# Antibody Fv variants against an M67 family peptidase

The starting design was an antibody Fv set against a helix and the neighbouring strands and loops of an M67 family peptidase from Chloroflexota. All structures and binding effects here were computed rather than measured, and may be mistaken.

Target sequence: MRCLGCSDLDAMSVVFRLRKKHWQQMRADAAHKAPEEACGLVAGLEGTSTKVYAVENSLHSPVKFRMDAQQQVDAFLKIEKKGWELAAIYHSHPNGPETPSITDIAEAAYPDVIHLIWSGLNGEWQCRGFIIRQGAFVEIGLEVLDQE

Starting design: VH: EVQLQQSGPELVQPGASVKISCKTSGYIFHSGRMHWVKQSHGKSLEWIGGILPMIGYESYKQSFKDKATLTVDKSSSTAYMELNSLTSEDSAVYYCATNRYGYWGQGTLVTVSA VL: DILLTQSPAILSVSPGERVSFSCRASQSVDDDLHWFQQRINGSPRLLIEYPSTLASGIPSRFSGSGSGTDFTLTINSVESEDIADYYCQQSGGDVLTFGSGTKLEIK

Here is the predicted structure of the unmutated complex.
Amino acid sequence: MRCLGCSDLDAMSVVFRLRKKHWQQMRADAAHKAPEEACGLVAGLEGTSTKVYAVENSLHSPVKFRMDAQQQVDAFLKIEKKGWELAAIYHSHPNGPETPSITDIAEAAYPDVIHLIWSGLNGEWQCRGFIIRQGAFVEIGLEVLDQE
Amino acid sequence: EVQLQQSGPELVQPGASVKISCKTSGYIFHSGRMHWVKQSHGKSLEWIGGILPMIGYESYKQSFKDKATLTVDKSSSTAYMELNSLTSEDSAVYYCATNRYGYWGQGTLVTVSA
Amino acid sequence: DILLTQSPAILSVSPGERVSFSCRASQSVDDDLHWFQQRINGSPRLLIEYPSTLASGIPSRFSGSGSGTDFTLTINSVESEDIADYYCQQSGGDVLTFGSGTKLEIK
């Protein structure tokens, strides 16, 4: 007998809801920062995005990212003050892969946070969501909401 | 269900140090700041400080900057507070709380014997 | 640090009465003011997030109002389970602070 609660909570049923304007903000940031990796924080409440905080990639690298420390602190404090919480982090892979890279998996320090990965193959951007744990990842569902 | 389970009561001598743990479950540990609050018996609540587990950013009330040290163990989703150079004025119940204070630990009684 | 002054220190009321708790900040905290309940031997519990938003699971007899420097928590009709200490807390400055507290007693 499996633990139904454990299975259901960790399962493929996880869906993160992105308001369209937040999805568009991340895409625009990824496109603007290319060929360097863009990154940032996504605030949310009850599984739905509330605001996007684009953050400087202090490495200025096309294959790695490190969010600027002070901008991270500033974003977290703003999120806290609004009564929101961190729902996801995002970064971009301008030239792929569409899934977490070996580096993303090896350096994942946030096992319970959703990772949004923007891939920009041939200038066409797409976003996929993942949870990264212990050298592996599981894809989650993303739902883009049309309401403003 | 979110739970914050703190370590048990501590009876310590003046001048010693104590480290209190706060293990979280059912909570996204990296979603915001973990907070620590002091309450001396029969007294008001006093914010000690908070820590952002994702980036290790620590913030303290000025009066606690030389008294408390906040750390985390990301792999176990556990926050810690170490209190040093204990005096009788440090005898209190200490709470951990989540971002936005929606969930609180059960409290840890620290008694500094004369 | 932003000081939060709660008055009175003790409220003594009969069951069913309407009661109000006052919290004044030494400087404006905009809407970054919250209310907590703590029963004897219990951990604090969030009652009202921001001046007027009831936290999950809190009975509708609780309400809050105010902005800037003057805030009020109200219990419409006090029940025996409401015997507790009540604290306001601000999150508008760099350092978070709690008020001195008001003890609610039932006659």

Binder residues are marked HC (heavy chain) or LC (light chain); all others belong to the target. Numbering runs sequentially along each chain.

HC Leu52, HC Met54, HC Ile55 and HC Tyr57 covered a largely nonpolar patch around Val73 and Phe76. HC Arg33 and HC His35 engaged Glu80, while LC Asp32 formed a salt bridge with Lys81. HC Ser31 paired backbone to backbone with Leu86, and LC Tyr50 and HC Arg100 hydrogen-bonded to the Gly83 backbone. Each variant was built on and compared with the best design so far, called the parent.

## 1. LC positions 92 and 96

Changing LC glycine 92 to histidine and LC leucine 96 to tryptophan, both in CDR-L3, was predicted to stabilize the complex. The glycine had only grazed Lys81, whereas the histidine hydrogen-bonded to it through its own backbone. The leucine had lacked a steady contact, but the larger tryptophan reached Glu80. Either edit may have helped, and both were carried forward.

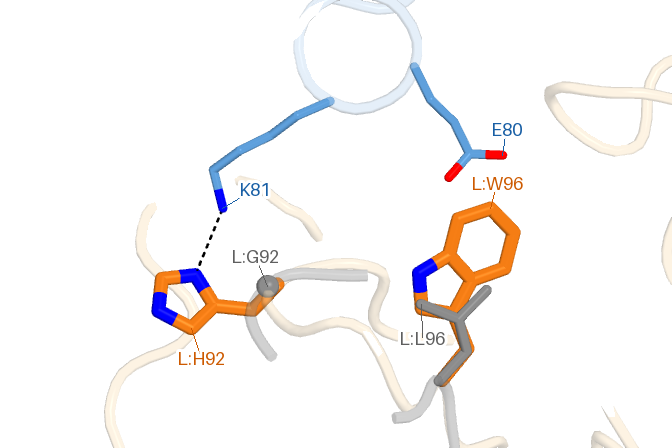
LC glycine 92 to histidine and LC leucine 96 to tryptophan near Glu80 and Lys81, with old side chains gray, new ones orange and target residues blue. Here and below, any dashes link polar atoms that lie close in one sampled model; the text goes by what most predictions agree on, which may be fewer bonds.

## 2. HC position 57

With HC tyrosine 57 changed to glycine in CDR-H2, the modelled interface deteriorated sharply. The tyrosine had rested on Val73, and without it no reliable binding pose emerged. Glycine probably removed useful nonpolar cover and may also have loosened the loop.

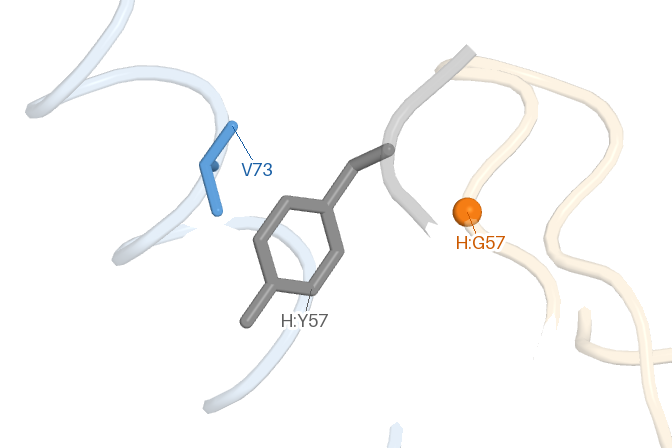
HC tyrosine 57 to glycine, shown with Val73.

## 3. HC positions 31 and 32, LC position 50

HC serine 31 to aspartate and HC glycine 32 to phenylalanine in CDR-H1, with LC tyrosine 50 to arginine in CDR-L2, were predicted to destabilize the complex greatly. The phenylalanine packed against Glu85, but the aspartate lost the backbone pairing with Leu86. The arginine gave up the tyrosine's hydrogen bonds to the Lys81 and Gly83 backbones and brought positive charge near Lys81 and Lys82. Any of these changes could have contributed.

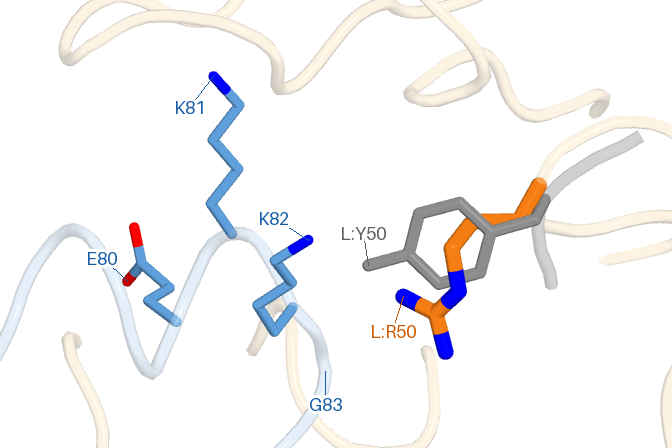
LC tyrosine 50 to arginine beside Lys81, Lys82 and Gly83.

## 4. HC position 28, LC position 32

The modelled interface deteriorated when HC isoleucine 28 to tryptophan (CDR-H1) was combined with LC aspartate 32 to asparagine (CDR-L1). The isoleucine had touched Cys3 in the parent; the tryptophan spread over Leu4, Ala87 and Val113 and hydrogen-bonded to the Asp112 backbone. The neutral asparagine stayed against Lys81 without a salt bridge. The added contacts brought no net benefit, and neither edit could be singled out as the cause.

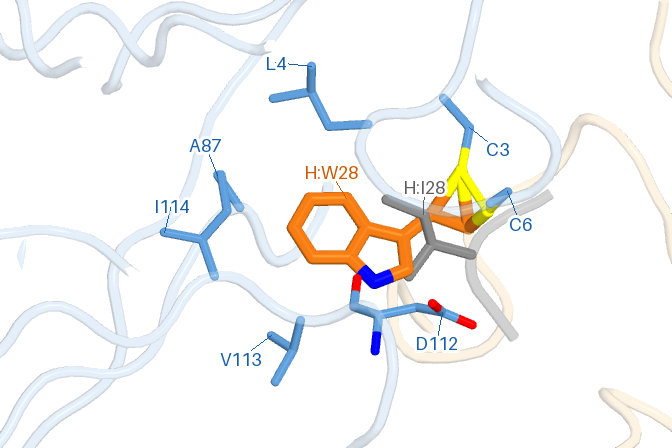
HC isoleucine 28 to tryptophan among Cys3, Leu4, Ala87, Asp112 and Val113.

## 5. HC position 52

HC leucine 52 to phenylalanine, in CDR-H2, improved the modelled interface. The leucine had lain on Val73 and Phe76; the ring kept Phe76 and exchanged Val73 for Leu77. Nearby, HC Met54 added contacts with Phe76 and Leu86. A broad aromatic side chain seemed to fit this nonpolar helix face better, and the variant became the parent.

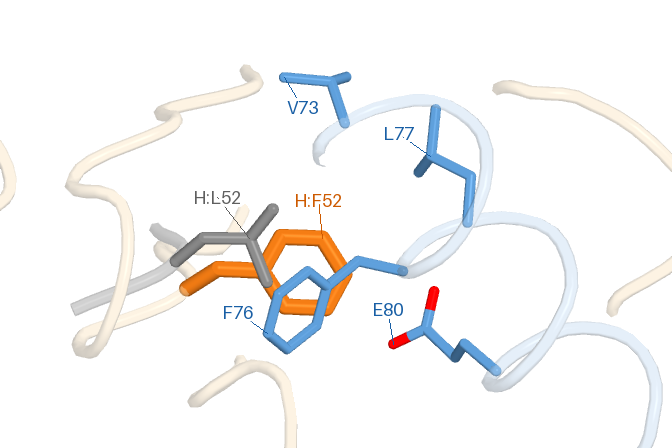
HC leucine 52 to phenylalanine near Val73, Phe76 and Leu77.

## 6. HC positions 28, 30 and 52

A large predicted destabilization followed HC isoleucine 28 to threonine, HC histidine 30 to threonine and HC phenylalanine 52 to leucine. In CDR-H1, HC Thr28 moved closer to Asp112, but HC Thr30 lost the histidine's hydrogen bonds to Asp112 and its packing on Tyr110. HC Leu52 no longer reached Leu77. Undoing the previous gain probably contributed, although the three effects were not separated.

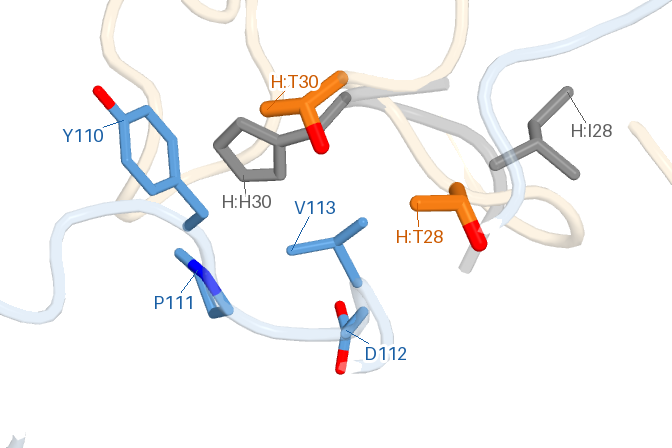
HC histidine 30 to threonine and HC isoleucine 28 to threonine beside Tyr110, Asp112 and Val113.

## 7. HC positions 33 and 55, LC position 92

HC arginine 33 to tyrosine (CDR-H1), HC isoleucine 55 to proline (CDR-H2) and LC histidine 92 to asparagine made the modelled interface deteriorate severely. In the parent, these residues had respectively formed a salt bridge with Glu80, packed on Gln72, Val73 and Phe76, and bonded to Lys81. The variant could not be placed with confidence, so its contacts were unknown. Removing the charge opposite Glu80 and constraining the loop with proline were both plausible causes.

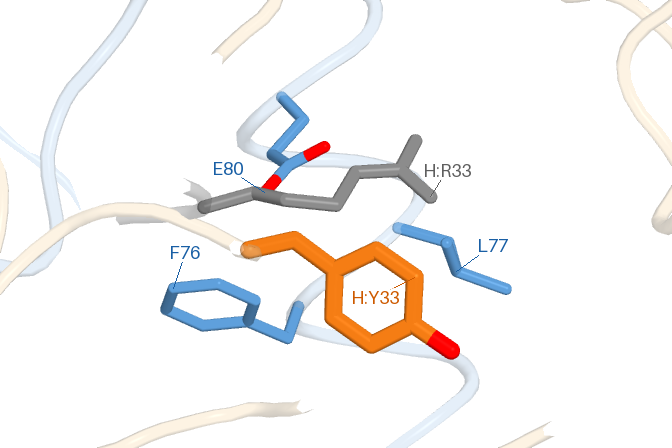
HC arginine 33 to tyrosine, shown with Phe76, Leu77 and Glu80.

## 8. HC position 55

On its own, HC isoleucine 55 to tyrosine was predicted to destabilize the complex strongly. The tyrosine still packed on Gln72 and Phe76 and gained a hydrogen bond to Gln72, but left Val73. The long ring may have fitted poorly where a compact, branched side chain had sat against the helix.

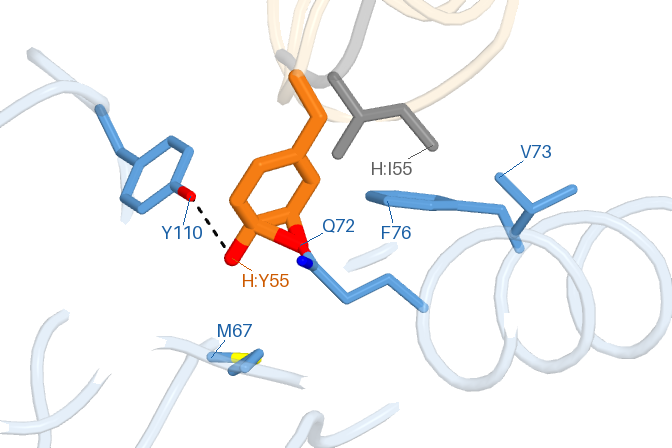
HC isoleucine 55 to tyrosine near Gln72, Val73 and Phe76.

## 9. HC position 54, LC position 51

Pairing HC methionine 54 to arginine (CDR-H2) with LC proline 51 to alanine (CDR-L2) caused a steep deterioration of the modelled interface. The methionine had nestled among Phe76, Leu86, Ile89 and Tyr110, while the arginine kept only the two aromatics. A charge in this hydrophobic pocket was the likelier cause. Neither residue at LC position 51 held a steady target contact, though an effect on loop shape remained possible.

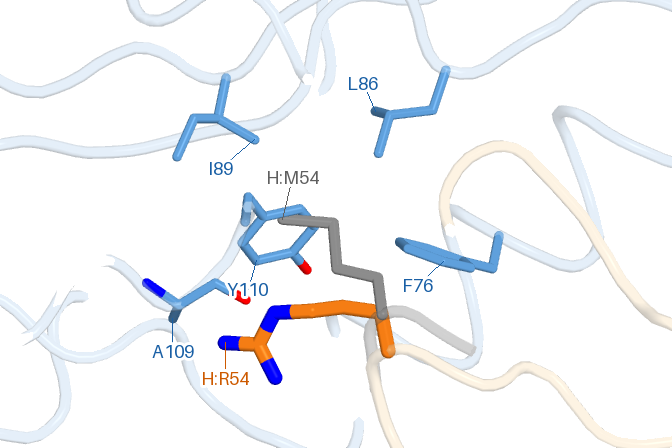
HC methionine 54 to arginine among Phe76, Leu86, Ile89 and Tyr110.

## 10. HC positions 55 and 100

HC isoleucine 55 to tyrosine, now with HC arginine 100 to lysine in CDR-H3, was again predicted to be highly destabilizing. The tyrosine lost Val73 as before. The lysine packed on Gly83, which the parent's arginine had only brushed. Since the tyrosine alone had caused a large drop, little could be inferred about the lysine.

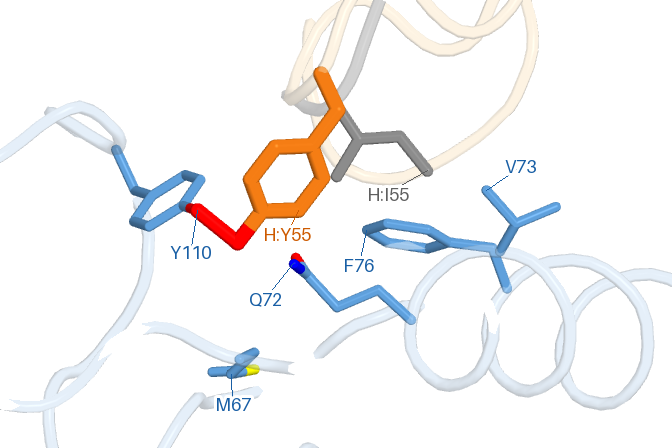
HC isoleucine 55 to tyrosine, drawn with Gln72, Val73 and Phe76.

## 11. HC position 30

HC histidine 30 to threonine left the modelled interface about as good as the parent's. The histidine's packing on Tyr110 and hydrogen bonds to Asp112 gave way to glancing contacts. Those interactions were apparently dispensable, suggesting that the drop in variant 6 involved its other edits. The parent was retained.

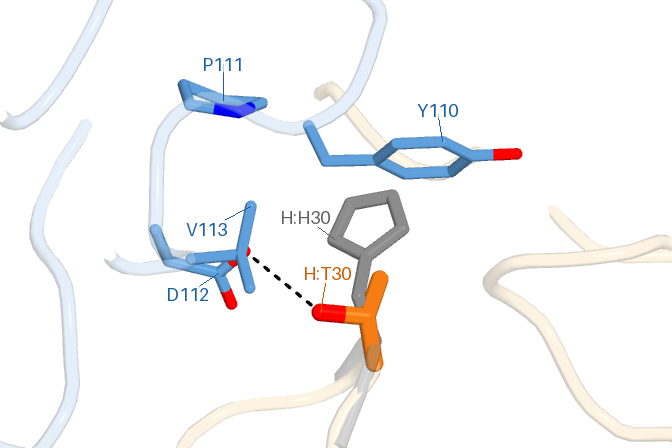
HC histidine 30 to threonine near Tyr110, Asp112 and Val113.

## 12. HC position 99

In CDR-H3, HC asparagine 99 to serine made little difference to predicted stability. The asparagine had skimmed Glu80, Trp84 and Glu85, and the serine hydrogen-bonded to Glu80. That carboxylate already had binder partners, so another may have added little. The edit was not kept.

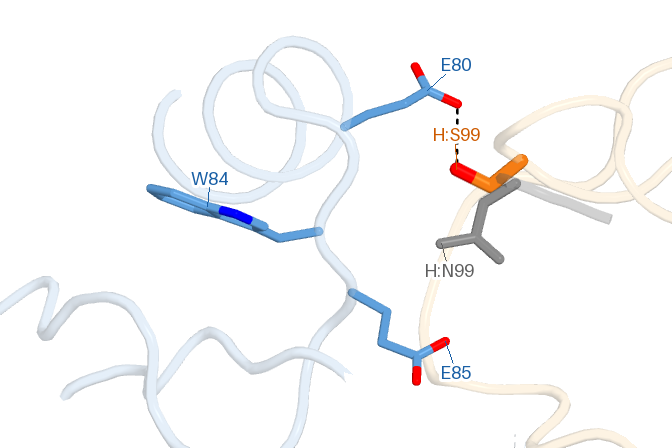
HC asparagine 99 to serine beside Glu80, Trp84 and Glu85.

## 13. HC position 31

The modelled interface deteriorated markedly with HC serine 31 to tryptophan. The backbone pairing with Leu86 disappeared, leaving only faint contact with Glu85 and Leu86. Aspartate had lost the same bond in variant 3, suggesting that a small, neutral side chain let the two backbones approach.

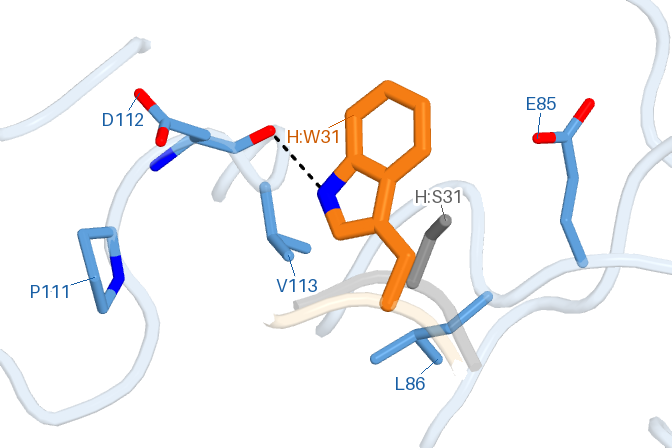
HC serine 31 to tryptophan next to Glu85 and Leu86.

## 14. HC position 28, LC positions 32 and 92

Together, HC isoleucine 28 to asparagine, LC aspartate 32 to tyrosine and LC histidine 92 to asparagine were predicted to stabilize the complex. HC Asn28 packed on Asp112 and hydrogen-bonded to its backbone, where the isoleucine had hardly made contact. LC Tyr32 replaced the Lys81 salt bridge with packing, plausibly along the lysine's hydrocarbon stem. LC Asn92 bonded to Lys81 through its side chain instead of its backbone, and LC Asp94 gained contact with Leu77. All three edits were carried forward, their individual shares unknown.

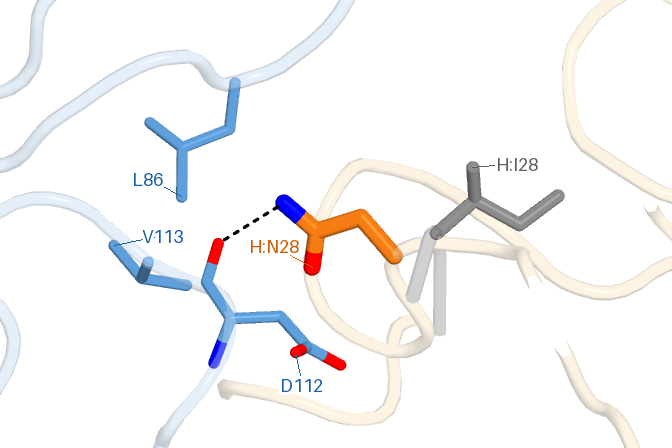
HC isoleucine 28 to asparagine near Leu86, Asp112 and Val113.

## 15. HC positions 28 and 55

Predicted stability was essentially unchanged by HC asparagine 28 to lysine with HC isoleucine 55 to valine. The lysine stayed against Asp112 without the backbone hydrogen bond, while HC His30 gained a bond to Asp112. The valine kept Gln72 and Phe76 but lost Val73, so tyrosine's earlier penalty more likely reflected bulk than that lost contact. Neither edit was kept.

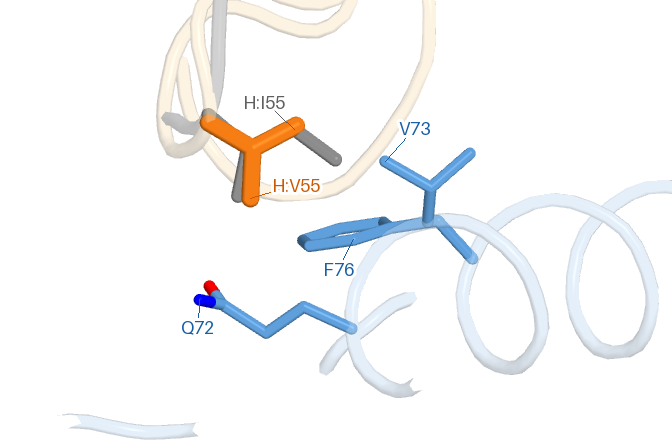
HC isoleucine 55 to valine beside Gln72, Val73 and Phe76.

## The final design and the target's preferences

Variant 14 was the best design, with a confidently modelled interface and far greater predicted stability than the start. Its new residues were HC Asn28, HC Phe52, LC Tyr32, LC Asn92 and LC Trp96.

Final design: VH: EVQLQQSGPELVQPGASVKISCKTSGYNFHSGRMHWVKQSHGKSLEWIGGIFPMIGYESYKQSFKDKATLTVDKSSSTAYMELNSLTSEDSAVYYCATNRYGYWGQGTLVTVSA VL: DILLTQSPAILSVSPGERVSFSCRASQSVDDYLHWFQQRINGSPRLLIEYPSTLASGIPSRFSGSGSGTDFTLTINSVESEDIADYYCQQSNGDVWTFGSGTKLEIK

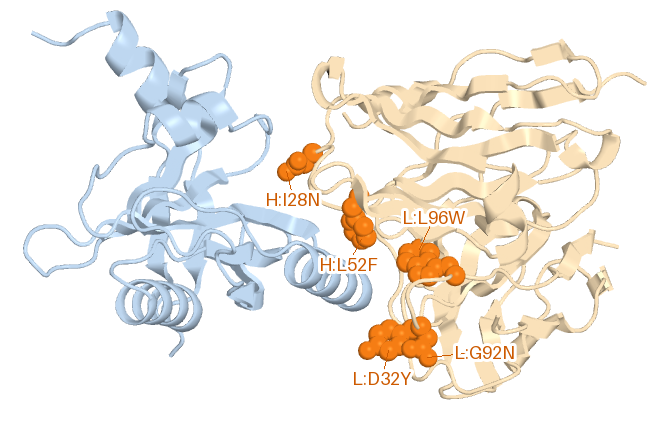
The whole final complex, with the target pale blue, the binder pale orange and side chains that differ from the start as orange spheres.

The predictions favored close nonpolar cover of the patch around Phe76: phenylalanine at HC 52, a compact branched residue at HC 55 and tyrosine at HC 57. Methionine at HC 54 appeared to suit the pocket by Leu86 and Ile89, and serine at HC 31 preserved the Leu86 backbone pairing.

On weaker evidence from combined edits, they favored HC Arg33 and LC Trp96 at Glu80, and LC Tyr50 along the backbone from Lys81 to Gly83. Lys81 accepted aromatic packing and a neutral hydrogen-bond partner in place of a salt bridge. Near Asp112, HC positions 28 and 30 tolerated some polar substitutions.

The clearest things to avoid were bulky rings at HC 31 or HC 55 and glycine at HC 57, with charge at HC 54 also suspect. An extra hydrogen bond did not by itself ensure better predicted binding.